# Nanobody variants against a G/U mismatch-specific DNA glycosylase

A tyrosine on a helix near the C-terminus marks this site on the G/U mismatch-specific DNA glycosylase from Pseudomonadota. All three binding loops (CDRs) of the starting nanobody touch it.

Target sequence: MSEGLDDILAPQLDVVFCGINPGVTAAAQGHHFAGRGNRFWRTLHLAGFTSHQLQPEQDQDILRHGCGLTAVVQRPTARADQLSAHEFVAAAAAFEQKIAGIAPRFVAFLGKAAYCALSDQRDAAWGPQPKTFGNAAVWVLPNPSGRNRGFSLEQLVAEYSQLYVALGARLF

Starting nanobody: EVQLVESGGGLVQPGRSLTLSCAASGFTVSSFIMGWYRQAPGKQRELVAAIFRTAILYADSVKGRFTISRDNAKNSIYLQMNSLRPEDTALYYCAALNIPPGLQYWGQGTQVTVSS

That tyrosine is target Y164, met by binder I33, F52 and I99. The target's last residue, F172, lies among binder Y37, A95, L97, Q104 and W106. Numbering runs sequentially along each chain and follows no antibody scheme, and every replacement is in the binder. All structures and effects on binding described here are computed predictions, and none is measured.

1. L57I comes out behind the starting design in the prediction. In CDR2, leucine rests on target V165, while isoleucine also reaches Q162 and A166. Binder I33 gains contact with V165 as binder A55 loses it. The branched side chain may fit this helix less comfortably despite touching more of it.

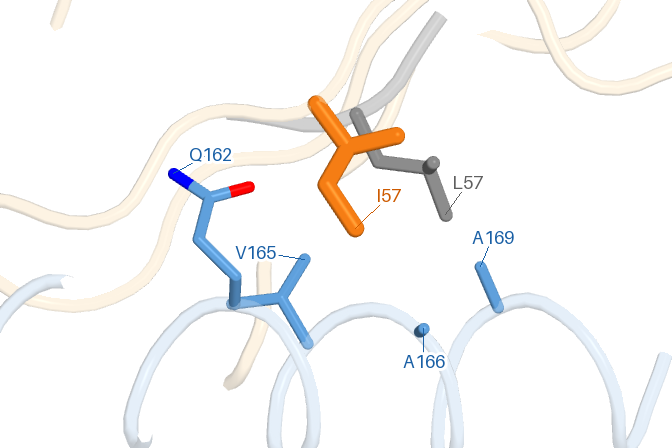
L57I beside target Q162, V165 and A166, with the old side chain gray, the new one orange and target residues blue. Only one of the repeated predictions is pictured each time, with dashes for its possible hydrogen bonds; the text follows the consensus of the predictions, so the two can differ.

2. R53I/I99Y gives a predicted gain and becomes the best design so far. Position 53 in CDR2 gives up its hydrogen bond to the backbone of target L46. In CDR3, tyrosine keeps isoleucine's backbone hydrogen bond to target Y164 and its contacts with Y164, L167 and L171, adding contact with G168 and a hydrogen bond to D14. Either replacement could be responsible.

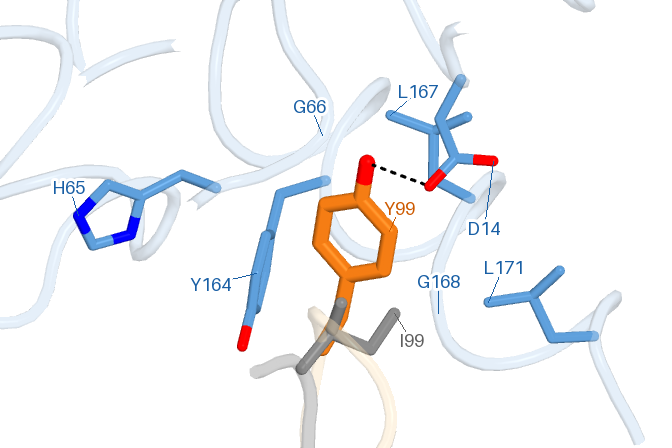
I99Y among target D14, Y164, L167, G168 and L171.

3. With A50E, the modelled interface deteriorates sharply. The CDR2 alanine only grazes target V165 and A169, and the glutamate variant cannot be placed reliably. There is probably too little room beside this helix for a larger, charged side chain.

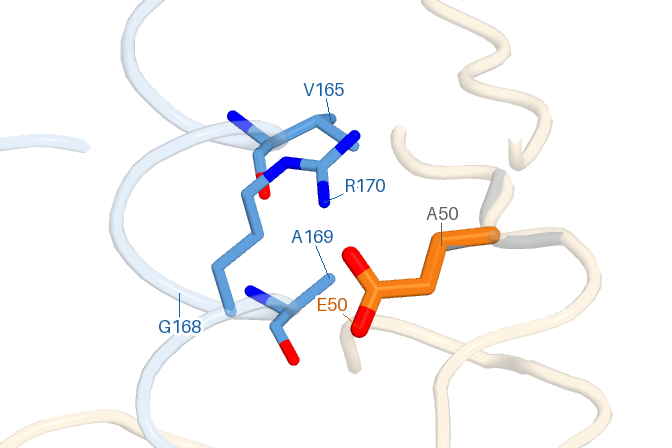
A50E laid onto the earlier design's pose, near target V165, G168, A169 and R170.

4. F52H/P100E is expected to reduce affinity. Histidine in CDR2 stays against target Y164 and V165, but trades phenylalanine's contact with G48 for a hydrogen bond to the A47 backbone. Glutamate in CDR3 keeps proline's contact with target H65 and adds a hydrogen bond to it. Elsewhere, contacts from binder L57, Y99 and P101 lapse. The new polar bonds apparently fail to repay the lost packing, though the two replacements cannot be judged separately.

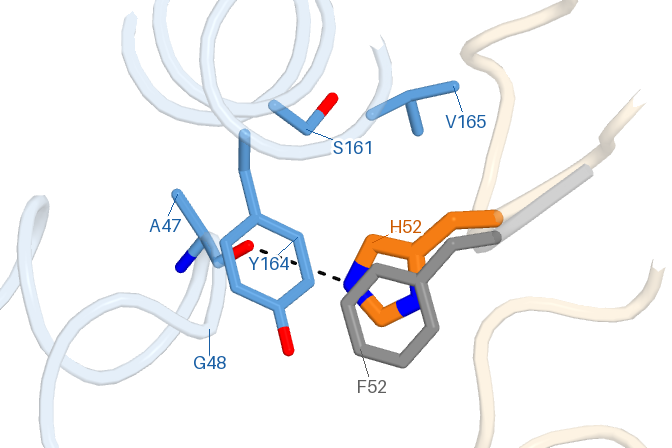
F52H beside target A47, G48, Y164 and V165.

5. F52Q alone brings a large predicted loss. Phenylalanine spans target G48, Y164 and V165, whereas glutamine holds only Y164, and binder L57 also parts from target R170. This single replacement suggests that the space between the target's loop and helix favors a broad, nonpolar ring over a flexible amide.

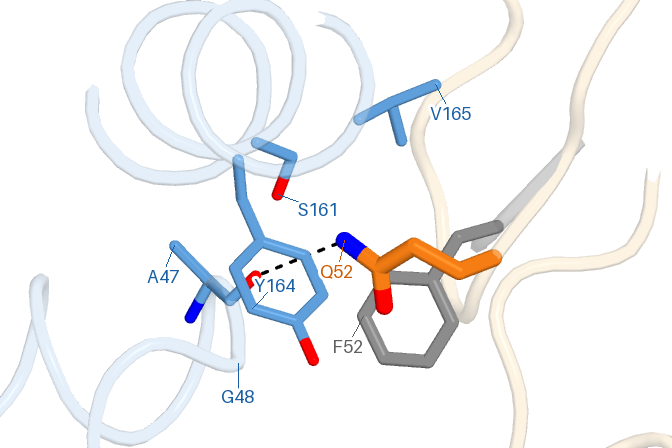
F52Q with target G48, Y164 and V165.

6. F52Q/Y99L falls far behind in the prediction. Glutamine touches target Y164 and V165 here but again misses G48. Leucine preserves the backbone hydrogen bond and helix packing of position 99 while losing target D14. Since F52Q is so costly alone, the result says little about leucine.

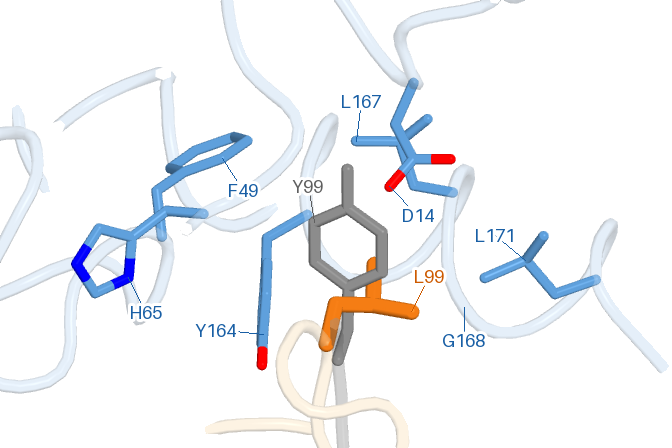
Y99L among target D14, Y164, L167 and L171.

7. P101L improves the modelled interface and is carried forward with R53I/I99Y. Proline at this CDR3 position lies against target L171, whereas leucine meets target S51. Neighboring binder P100 moves from target H65 to F49, T50 and Y164, and binder Y99 leaves target G168. Removing one of two consecutive prolines plausibly frees the loop to settle differently, so the benefit may be indirect.

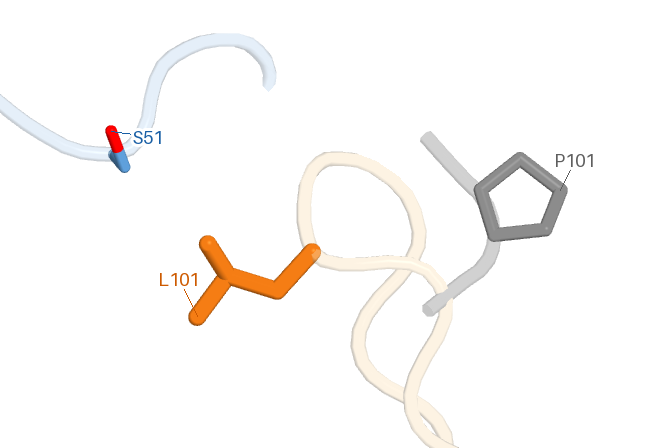
P101L near target S51, with the old binder laid onto the new pose.

8. For N98V, the result is a predicted loss. The CDR3 asparagine only brushes target Y164, and valine makes no lasting contact. However, binder P100 leaves target F49, T50 and Y164 and returns to H65, reversing its shift in the previous candidate. A residue with little contact of its own may still matter by shaping the loop.

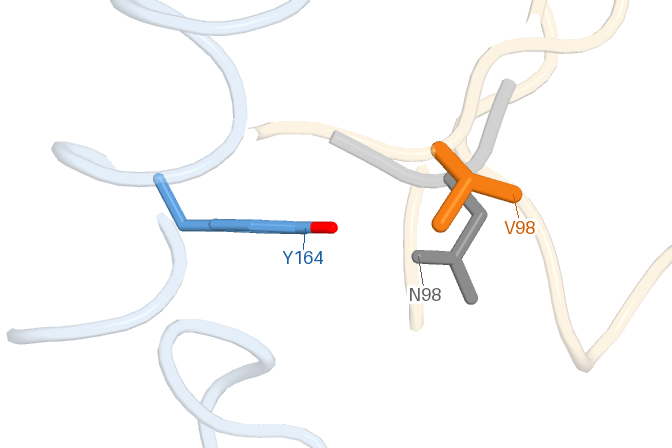
N98V near target Y164.

9. Y99Q leaves predicted affinity about unchanged, and tyrosine stays. Glutamine retains the hydrogen bond to target D14, along with the backbone bond and packing at Y164, but no longer lies against D14, L167 or L171. The ring's wider packing therefore seems dispensable in this setting.

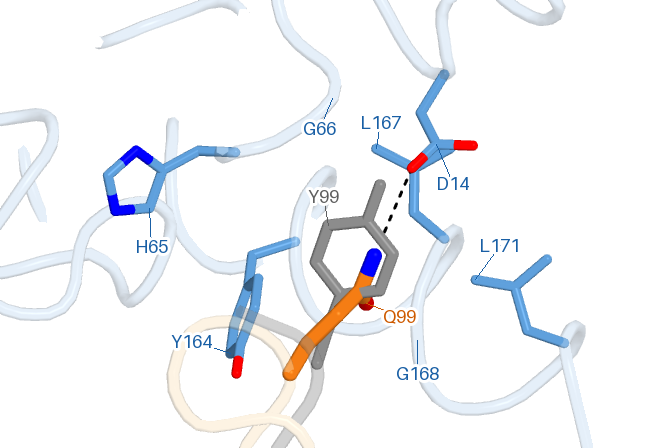
Y99Q with target D14, Y164, L167 and L171.

10. F52I/Y99P is expected to reduce affinity greatly. The nanobody adopts a different pose, with isoleucine touching target Q162 and V165 and no longer G48 or Y164. Proline touches target A47 and Y164 but makes neither of tyrosine's hydrogen bonds, and it has no backbone NH to donate. The missing ring at 52, the altered backbone at 99, or both may be responsible.

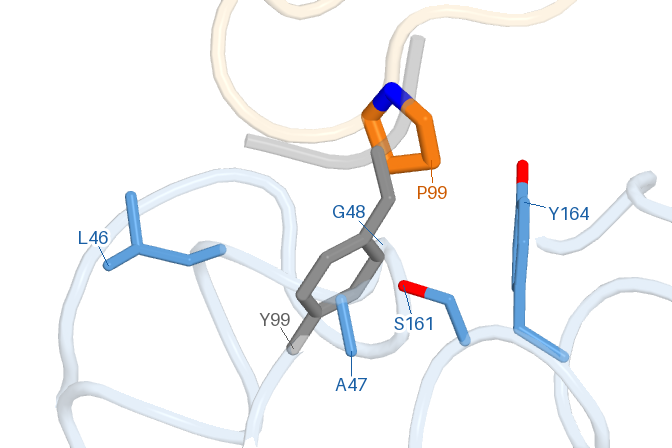
Y99P near target A47, G48 and Y164, with the old binder laid onto the new pose.

11. I33T/F52V produces a large predicted loss. In the best design so far, I33 of CDR1 covers target Y164 and G168, while binder F52 also leans on Y164. The candidate has no dependable pose from which to read new contacts. Shrinking both side chains probably strips away much of the nonpolar surface around the tyrosine.

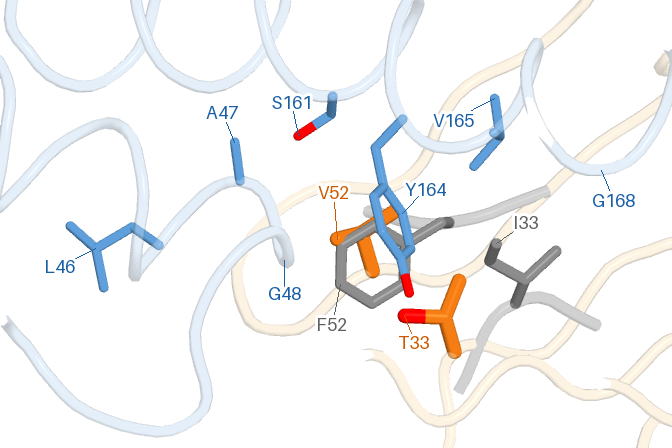
I33T and F52V with target G48, Y164, V165 and G168.

12. A50D/L101Q comes out far behind in the prediction. Alanine sits close to target V165 and A169 and leucine touches target S51, but the variant's placement is uncertain. The resemblance to A50E suggests that an acid at binder position 50 is again poorly accommodated, although L101Q may contribute.

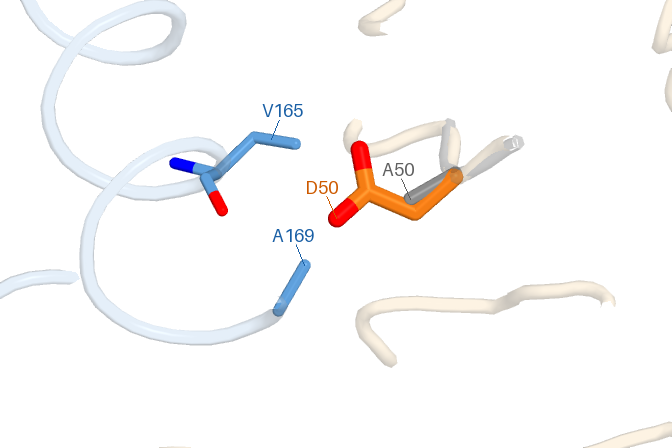
A50D laid onto the earlier design's pose, beside target V165 and A169.

13. L97I/L103I, both in CDR3, finishes about level in the prediction and is not kept. Position 97 exchanges packing against target F172 for glancing contact with Y164, G168 and A169, while position 103 has no consistent target partner before or after. Binder Y99 regains target G168, and binder F52 loses target V165. Preserving size and hydrophobicity seems sufficient here.

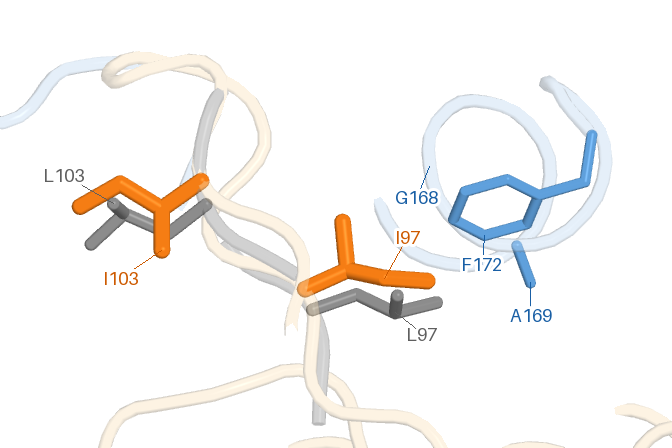
L97I and L103I with target G168, A169 and F172.

14. Under L57P/L97F, the modelled interface deteriorates severely. The two leucines contact target V165 and F172 respectively, and no trustworthy arrangement emerges for their replacements. Proline could distort the CDR2 backbone, and phenylalanine could crowd the target's C-terminus, but this pair cannot distinguish those explanations.

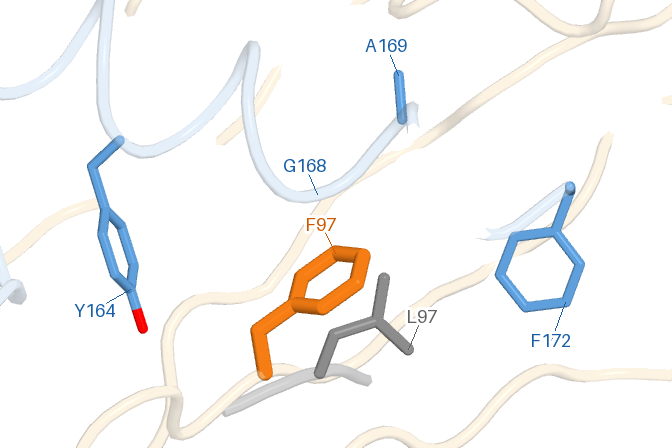
L97F near target Y164, G168, A169 and F172.

15. I53N/Q104R is expected to enhance affinity and becomes the best design so far. Isoleucine only skims target L46, V157 and S161, whereas asparagine forms hydrogen bonds to the L46 backbone and to S161. In CDR3, arginine keeps glutamine's contact with target F172 and adds a hydrogen bond to the L171 backbone. Packing around binder I33 and F52 also shifts. Both replacements appear to satisfy polar groups flanking the nonpolar center, and neither can take sole credit.

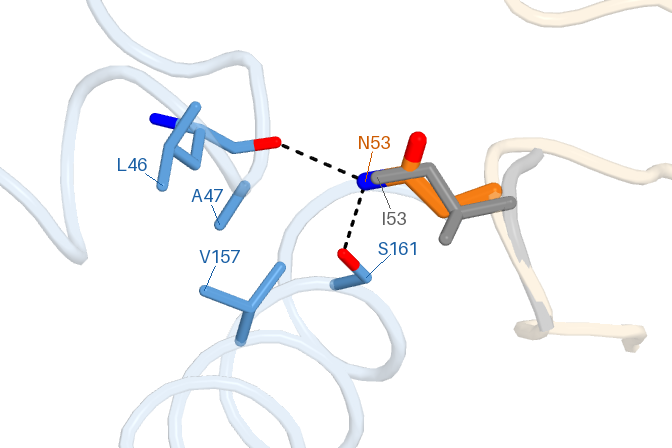
I53N among target L46, A47, V157 and S161.

16. Y99I makes no clear difference to predicted affinity, so tyrosine is retained. Isoleucine loses the hydrogen bonds and packing with target D14 and H65, yet keeps the backbone bond to Y164 and contacts with Y164, L167 and L171. Taken with Y99Q, this suggests that the shared hold on target Y164 matters more than any particular side chain at 99.

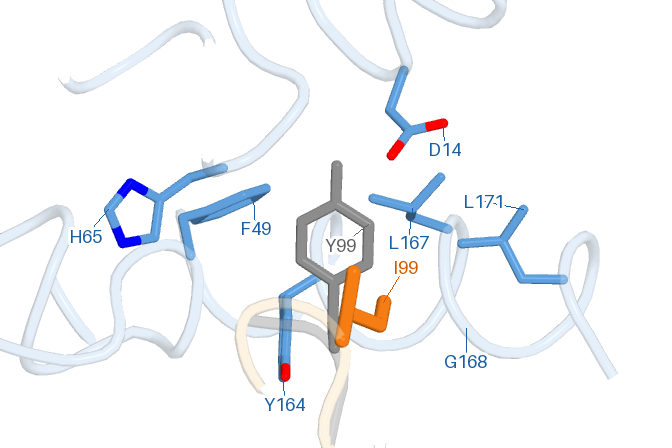
Y99I with target D14, H65, Y164, L167 and L171.

The best design overall is candidate 15, which differs from the start by R53N/I99Y/P101L/Q104R. It comes out far ahead of the start in the prediction, and its interface is modelled with confidence.

Final nanobody: EVQLVESGGGLVQPGRSLTLSCAASGFTVSSFIMGWYRQAPGKQRELVAAIFNTAILYADSVKGRFTISRDNAKNSIYLQMNSLRPEDTALYYCAALNYPLGLRYWGQGTQVTVSS

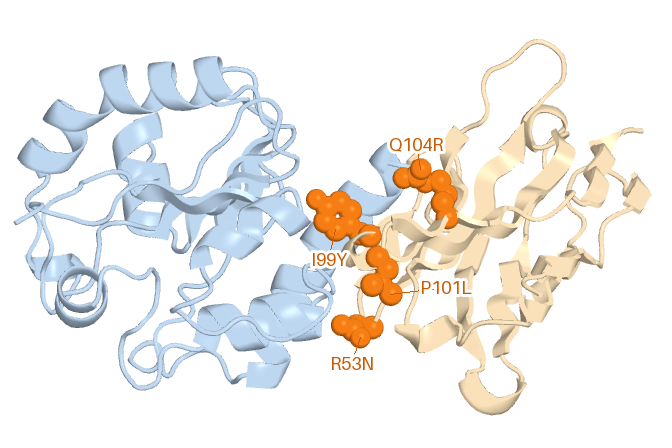
The final complex, with the target pale blue, the binder pale orange and the side chains that differ from the start as orange spheres.

The predictions favor a binder that surrounds target Y164 and F172 with mostly nonpolar side chains. Binder F52 is the clearest preference, since every candidate replacing it falls behind, and I33 joins it at the tyrosine. Binder Y37, A95, L97 and W106 enclose F172, though of these only 97 is varied, and it tolerates isoleucine. Against target V165, binder position 57 does better with leucine than isoleucine.

Around this center, the predictions favor the hydrogen-bonding residues N53 and R104, assessed only together, and a CDR3 with N98 and L101, probably for the loop shape they allow. Binder position 99 accepts tyrosine, glutamine or isoleucine, each preserving the backbone hydrogen bond to target Y164. The changes to avoid are an acidic residue in place of binder A50 and a smaller or more polar one at 52. Proline at 57 or 99 is also suspect, although each appears only alongside another replacement.